Ranking antibody variants against a Colwelliaceae protein

The target was a regulator of ribonuclease activity B domain-containing protein from Colwelliaceae.

Target sequence: MQNTSKTASTARDMAKFPTDSNGNMLWHMALEGDDLNRPREIQFSVIFSSQELALKFGEILLANNQKLSFCPYLENPEHPWEITAYPEMPASYDNIIGYQMLLENQARKFDGIYDGWYCPPQNL

Starting antibody Fv, with the heavy chain (HC) and light chain (LC) each numbered sequentially: VH: EVQLVQSGAEVKKPGESLKISCKGSGYTFTDYWIGWVRQMPGKGLEWMGDIYPDNSNTYYSEKFKVQVTISADKSISTAYLQWSSLKASDTAMYYCARRSIESVDPFDYWGQGTLVTVSS VL: DIVMTQTPLSLSVTPGQPASISCRSSQSLTLFGFELNLHWYLQKPGQSPQLLIYETSNRFEGVPDRFSGSGSGTDFTLKISRVEAEDVGVYYCMQTYQLPFTFGQGTKVEIK

Folding the sequences together gives this model.
Amino acid sequence: MQNTSKTASTARDMAKFPTDSNGNMLWHMALEGDDLNRPREIQFSVIFSSQELALKFGEILLANNQKLSFCPYLENPEHPWEITAYPEMPASYDNIIGYQMLLENQARKFDGIYDGWYCPPQNL
Amino acid sequence: EVQLVQSGAEVKKPGESLKISCKGSGYTFTDYWIGWVRQMPGKGLEWMGDIYPDNSNTYYSEKFKVQVTISADKSISTAYLQWSSLKASDTAMYYCARRSIESVDPFDYWGQGTLVTVSS
Amino acid sequence: DIVMTQTPLSLSVTPGQPASISCRSSQSLTLFGFELNLHWYLQKPGQSPQLLIYETSNRFEGVPDRFSGSGSGTDFTLKISRVEAEDVGVYYCMQTYQLPFTFGQGTKVEIK
């Protein structure tokens, strides 16, 4: 059974879908019919030890017109404050890694820890 | 308390070798890049290259790649800029500056500069 | 190499008046919609350069709030809301988007 009309093979392109956790997630999304070239909001989470540090990081995102949310994060008692960034872009491996690295660079200024990404599937 | 202290001014003749130094203190020397910046008399700033002292990973501006050698001795928190054969055109002020490990970060603290004068 | 072009190259300002310096890059410095790769330095007479503004708009610690930075893409601006005697010197923009790092030619600010 083929995926949607553009995929005639189950062969995994290792350049697009490396075998790390990010590549595995993207490959799974593609196998389920997600059009990864279609821009969507992707959620990137960074967690902080204090509200003040989280808000300083958030100011960088806002100064760059990046949509964000700020909320408590209950899963890590030492980092109970979460900023989620919502860039709109294709869900490509290069975009995921590049944006993650940008966030990690800026978050380290405030002892922030990158906590992963998520986006809803983009099917019709 | 972050300080970068450079070696003193040098007066040299063409063809002589020279090694100038930049000693960092008040921070963990191996956590930061050290860059070298040239300022010719009356001119602007030119990036020459960076070194990461922890592993000696080094990048040069193509303009300076064959003219100078950048090195570091992390055991004494010191970076070096070195010529094997000076030219009169090497007359300039030379600054060292530190930059955090992230590629987008600017030079935040600068040495006082080392004036190198090369004349016959 | 990314060419950084500053205008004006020289600026003579009455104390207390504003000043504005433009920096233009030969290619966009934007990364994922972020303007993090353009920085401003001041070199006062006889001194080393000192960081003023990093990542387009952030004042380095100890820098007075009369200094501000803005811009995006290829066009960046440093503003001094009220120039003081201690602001005399040469202002440089610098990009860290890619190697080699490059500076603008400098803008000399004088008091008249």

All structures and outcomes here came from computational prediction, and none was measured in an experiment.

The first variant, HC E102S, ranked higher than the starting design and became the baseline, the design to which the next mutation was added. In CDR-H3, the glutamate had formed a salt bridge with target R108. Serine gave that up to sit against target N105 and hydrogen-bond to it, suggesting that a small polar side chain suited this spot better.

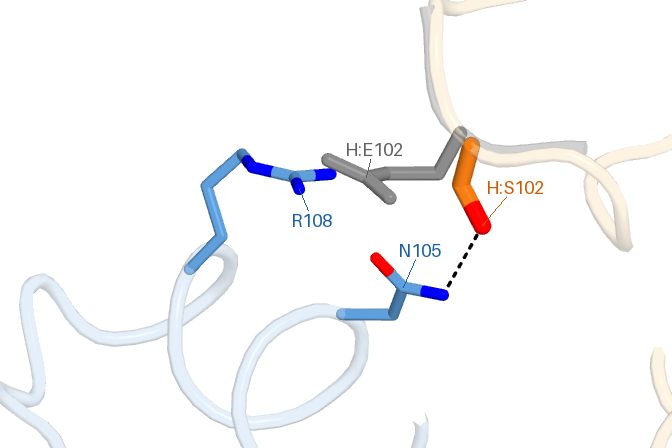
HC E102S beside target N105 and R108, with the old side chain in gray, the new one in orange and target residues in blue. Each close-up shows one of several predicted models, with close polar atoms joined by dashes; the text goes by what most predictions agree on, which may be fewer bonds.

HC S102D was predicted to bind more weakly, so serine stayed. Aspartate kept the hydrogen bond to target N105 and added a salt bridge to R108, so the contacts alone did not explain the drop. Partly stripping water from a charged group may have cost more than the ion pair returned.

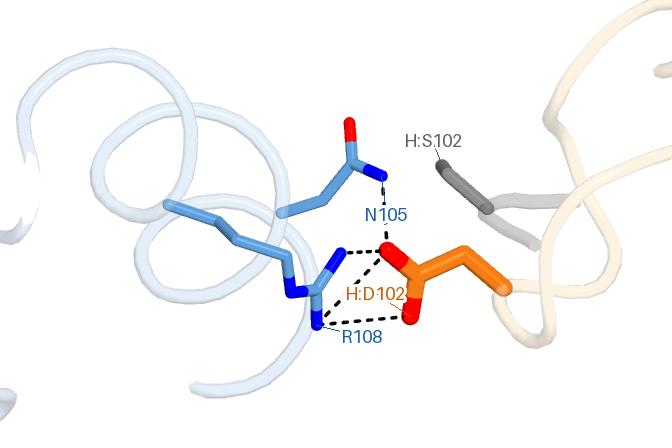
HC S102D with target N105 and R108.

LC F34Q ranked far lower than the baseline. This CDR-L1 phenylalanine had nestled among target L61, N64, Q66, Y99 and L102, and with glutamine the antibody could not be placed reliably on the target. A flexible amide was probably a poor substitute for an aromatic ring against the leucines and tyrosine.

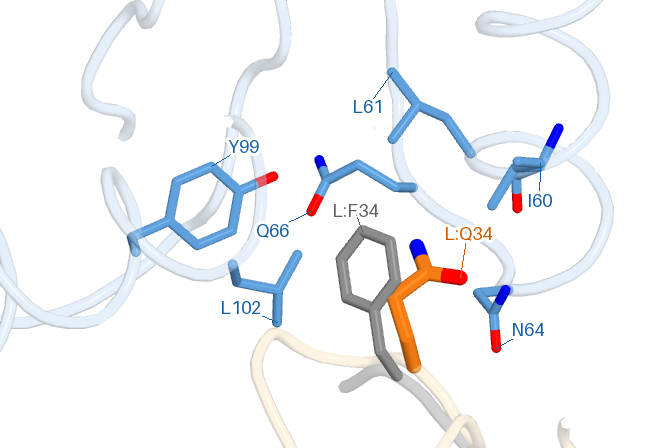
LC F34Q overlaid on the baseline pose, among target I60, L61, N64, Q66, Y99 and L102.

One position earlier, LC G33K was predicted to bind much more weakly. Glycine had only grazed target N64, yet the lysine variant yielded no dependable complex. Glycine takes little room and allows backbone angles that other residues resist, so it may have let the loop present the phenylalanines on either side.

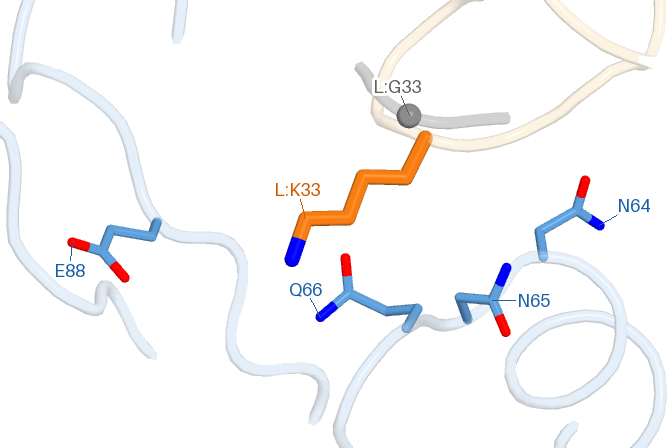
LC G33K overlaid on the baseline pose, near target N64, N65, Q66 and E88.

LC F34Y ranked far lower, and phenylalanine was retained. Tyrosine adds only a hydroxyl, but that was enough to leave the binding mode uncertain. Taken with the glutamine result, this suggested that the niche lined by target L61, Y99 and L102 had little tolerance for a polar group.

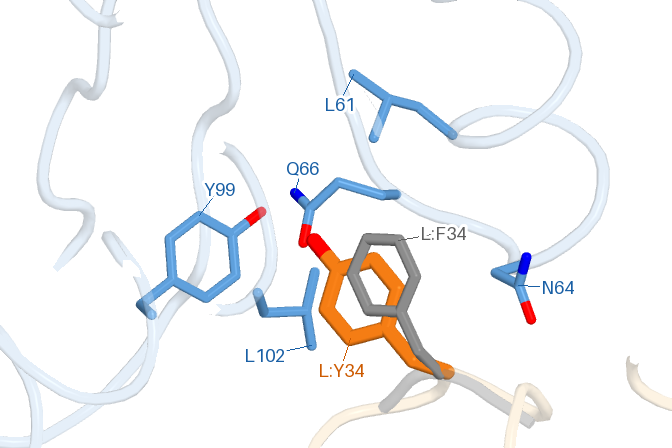
LC F34Y superimposed on the baseline pose, with target L61, N64, Q66, Y99 and L102.

The pair HC N57K + LC F32N was predicted to bind far more weakly and gave no trustworthy pose. HC N57, in CDR-H2, had made no consistent contact, whereas LC F32 had lain against target M89, N95, G98, Y99 and L102. Losing that broad aromatic contact was the likelier cause, although the mutations were not tested separately.

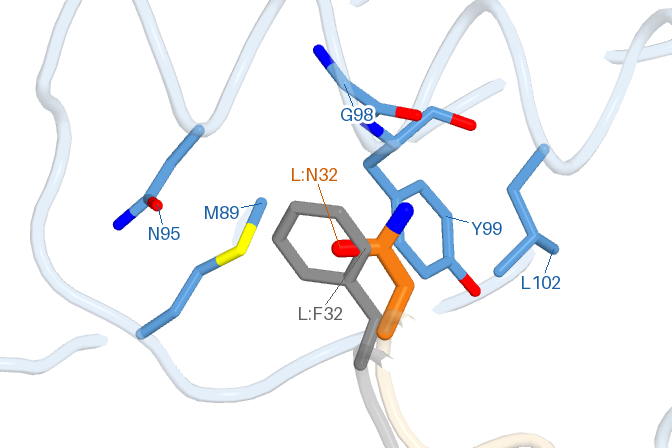
LC F32N overlaid on the baseline pose, with target M89, N95, G98, Y99 and L102.

HC S102E + LC E35D ranked lower and was set aside. Glutamate restored the salt bridge to target R108 but lost the hydrogen bond to N105. LC position 35 bonded to target N64 through its backbone both before and after. The result fitted the earlier preference for serine at HC 102, without ruling out a cost from the LC mutation.

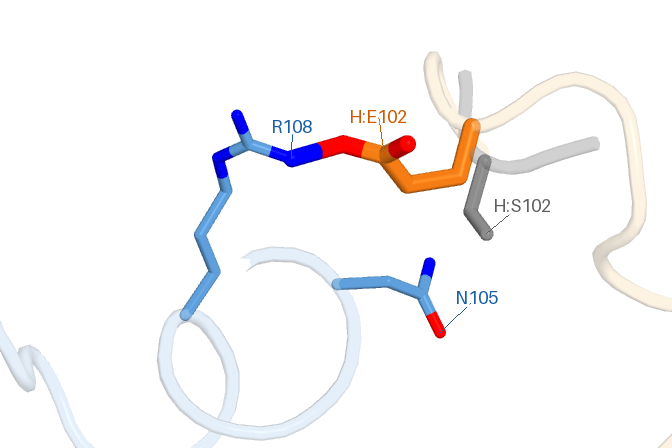
HC S102E beside target N105 and R108.

With HC S100D + HC S103D, the antibody was predicted to bind more tightly, and both mutations entered the baseline. Neither CDR-H3 serine had engaged the target steadily. Now HC D100 rested against target K109, while HC D103 lay against target N105 and formed a salt bridge with R108. The unchanged HC D105 also gained a salt bridge to target K109, although HC S102 lost its hydrogen bond. Acidic side chains apparently complemented this basic patch when suitably placed, but the share owed to each mutation was unknown.

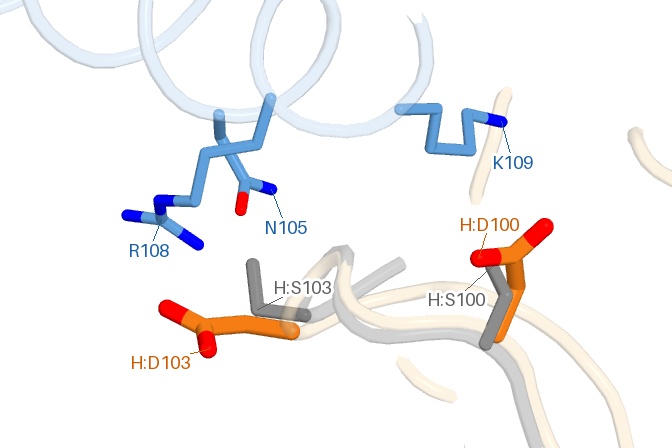
HC S100D + HC S103D with target N105, R108 and K109, the earlier binder overlaid on the new pose.

HC V104Y + LC F32H ranked far below that baseline. In CDR-H3, valine had only brushed target Q106, and tyrosine leaned on N105 instead. The histidine kept contact with target G98, Y99 and L102 but no longer reached M89 or N95. Its smaller, more polar ring plausibly covered this surface less well, though the tyrosine may also have contributed.

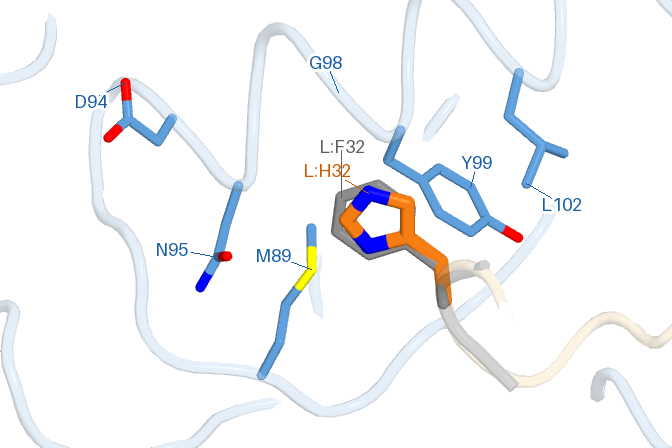
LC F32H with target M89, D94, N95, G98, Y99 and L102.

HC S102D + LC Y97L was predicted to bind much more weakly. Aspartate again bonded to target N105 and paired with R108, but HC D100 and HC D105 both lost their hold on target K109. Another acid in an already acidic loop may have pushed its neighbours out of place. LC position 97, in CDR-L3, had no lasting target contact in either form, though an indirect effect remained possible.

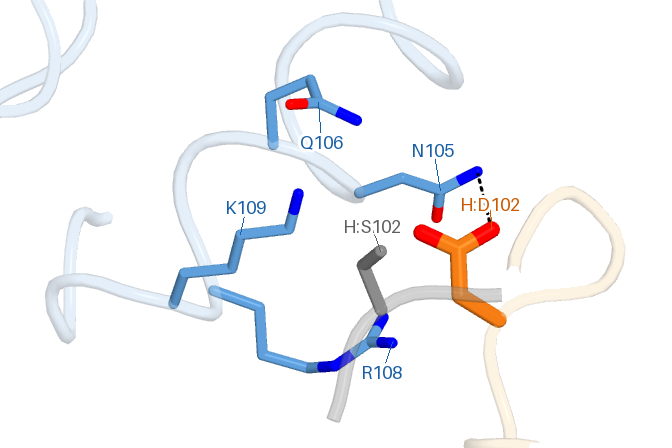
HC S102D with target N105, Q106, R108 and K109.

LC N37F ranked higher and was carried forward. The CDR-L1 asparagine had no regular contact with the target, and phenylalanine only just reached target L102. So light a touch hardly explained the gain. The ring may have steadied the loop or extended its nonpolar face.

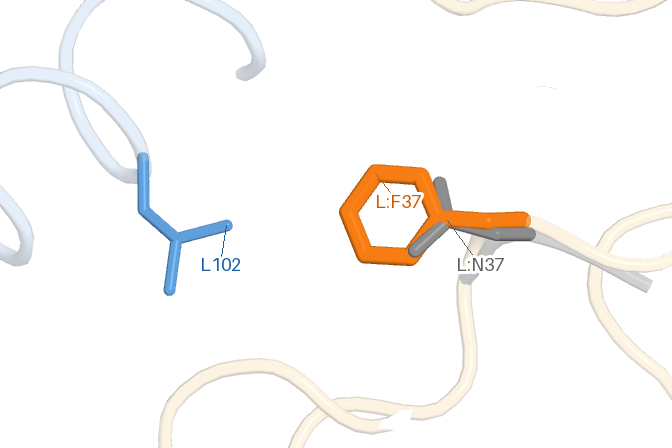
LC N37F beside target L102.

The variant HC V104N + LC E55D was predicted to bind more tightly and became the baseline. Where valine had skimmed target Q106, asparagine hydrogen-bonded to both N105 and Q106. HC S102 also gained a hydrogen bond to the backbone of target N105, and HC D103 settled against that residue. In CDR-L2, the shorter aspartate lost the salt bridge that LC E55 had made with target K109, and HC D105 fitted less closely against the same lysine. The new hydrogen bonds probably outweighed these losses, but neither mutation was tested alone.

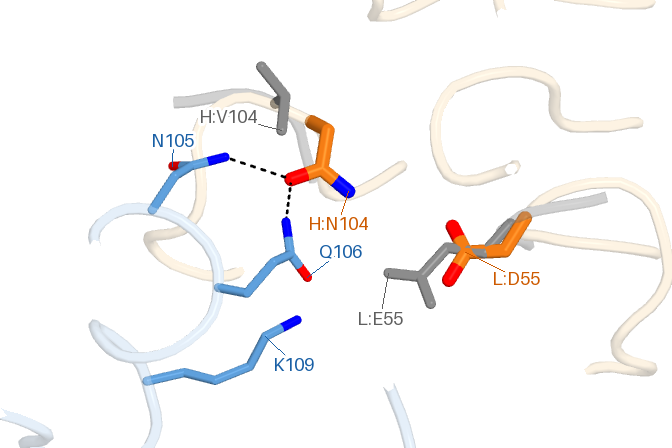
HC V104N + LC E55D with target N105, Q106 and K109.

HC D100R + LC L36D ranked far lower, with no reliable arrangement of the complex. HC D100 had rested on target K109, so arginine would bring like charges together. LC L36 had rested on target Q106, and aspartate would put a charge into the largely nonpolar contact face of CDR-L1. Either or both could have accounted for the fall.

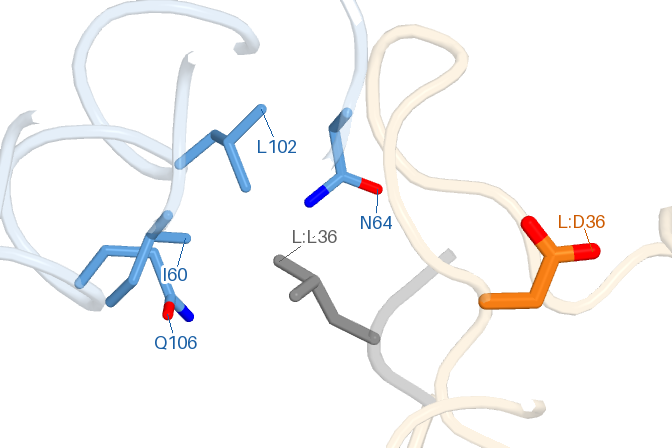
LC L36D superimposed on the baseline pose, near target I60, N64, L102 and Q106.

HC D103G + HC N104P was predicted to bind more weakly. The salt bridge to target R108 and both residues' hydrogen bonds disappeared, leaving glycine and proline in marginal contact with target N105. HC D100 and HC I101 also came away from target K109, while HC S102 picked up contact with target R108. Besides removing polar groups, the pair probably changed the shape of the loop.

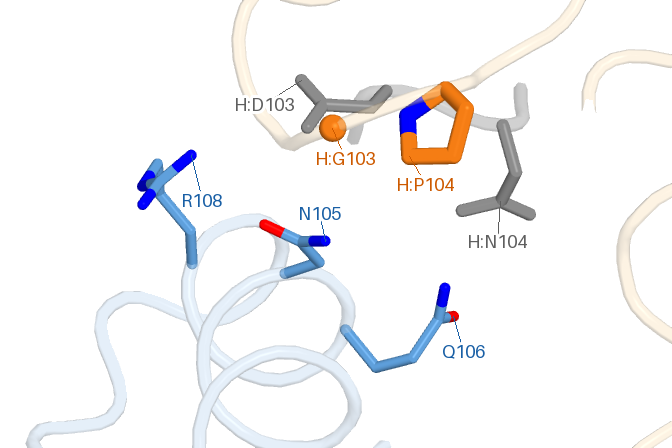
HC D103G + HC N104P with target N105, Q106 and R108.

Combining HC N104F + LC L31N gave a variant that ranked lower. Phenylalanine lay against target N105 but could not replace the asparagine's hydrogen bonds, and the bond from HC S102 was lost too. In CDR-L1, leucine had pressed against target L102, which asparagine scarcely reached. Both the polar and nonpolar losses may have mattered, despite closer contact between HC D105 and target K109.

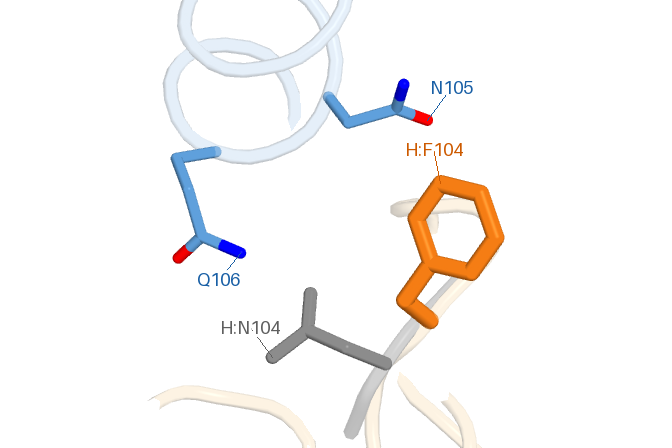
HC N104F beside target N105 and Q106.

HC I101W was predicted to bind more weakly than the baseline. Isoleucine had fitted against target R108 and K109, with a hydrogen bond from its backbone to R108. Tryptophan contacted target N105 and R108 without that bond. HC D100 also lost target K109 and HC D103 lost target N105, suggesting that the bulky ring displaced its neighbours.

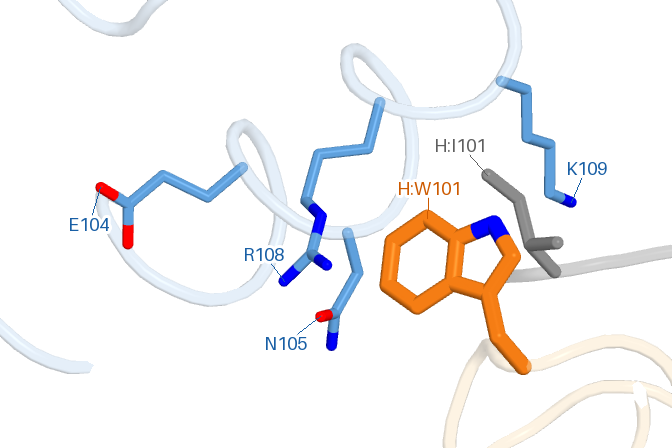
HC I101W with target E104, N105, R108 and K109.

HC D105E ranked about level with the baseline, and aspartate was kept. Both acids formed a salt bridge with target K109. The longer glutamate also lay against the lysine, to no evident advantage, so side-chain length seemed to matter little between these two.

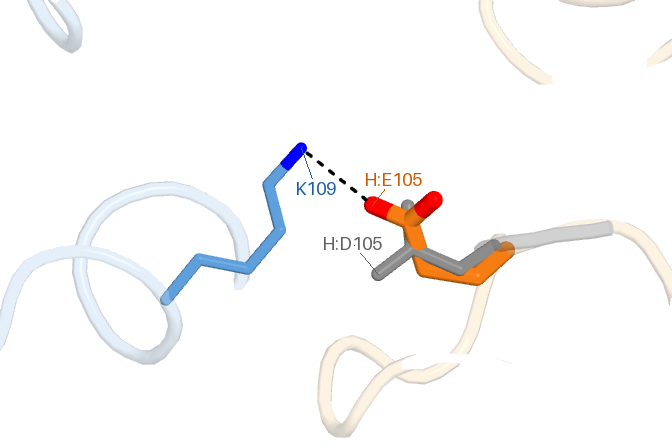
HC D105E beside target K109.

The best design overall carried HC S100D + HC E102S + HC S103D + HC V104N + LC N37F + LC E55D. It ranked far higher than the start, and its interface was predicted with confidence.

Final sequence: VH: EVQLVQSGAEVKKPGESLKISCKGSGYTFTDYWIGWVRQMPGKGLEWMGDIYPDNSNTYYSEKFKVQVTISADKSISTAYLQWSSLKASDTAMYYCARRDISDNDPFDYWGQGTLVTVSS VL: DIVMTQTPLSLSVTPGQPASISCRSSQSLTLFGFELFLHWYLQKPGQSPQLLIYDTSNRFEGVPDRFSGSGSGTDFTLKISRVEAEDVGVYYCMQTYQLPFTFGQGTKVEIK

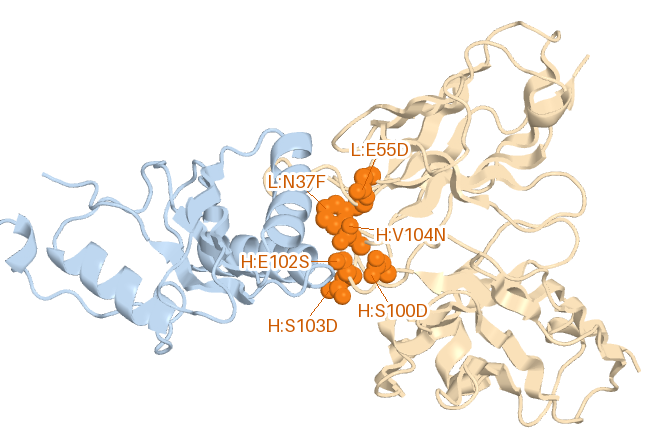
The whole final complex, with the target in pale blue, the binder in pale orange and side chains that differ from the start as orange spheres.

The predictions favored a binder with a nonpolar CDR-L1 and a polar, acidic CDR-H3. In CDR-L1, LC F32 and LC F34 covered the surface around target L61, M89, Y99 and L102, with glycine preferred between them. LC L31 and LC L36 flanked them against target L102 and Q106, and the backbone of LC E35 bonded to target N64. Phenylalanine was preferred to asparagine at LC 37, despite little direct contact.

In CDR-H3, the favored side chains matched a polar, basic stretch of the target. Acids at HC 100, 103 and 105 faced target R108 and K109, with aspartate or glutamate acceptable at the last of these. Neutral HC S102 and HC N104 supplied hydrogen bonds around target N105 and Q106, and HC I101 fitted against the two basic residues.

The rankings argued against polar replacements for LC F34, lysine at LC 33, an acid at HC 102 and tryptophan at HC 101. Less directly, paired mutations cautioned against polar residues at LC 31, 32 and 36, arginine at HC 100, glycine at HC 103, and proline or aromatics at HC 104. An extra salt bridge was not enough to raise a design's rank: the predictions favored negative charge only at particular positions in the loop.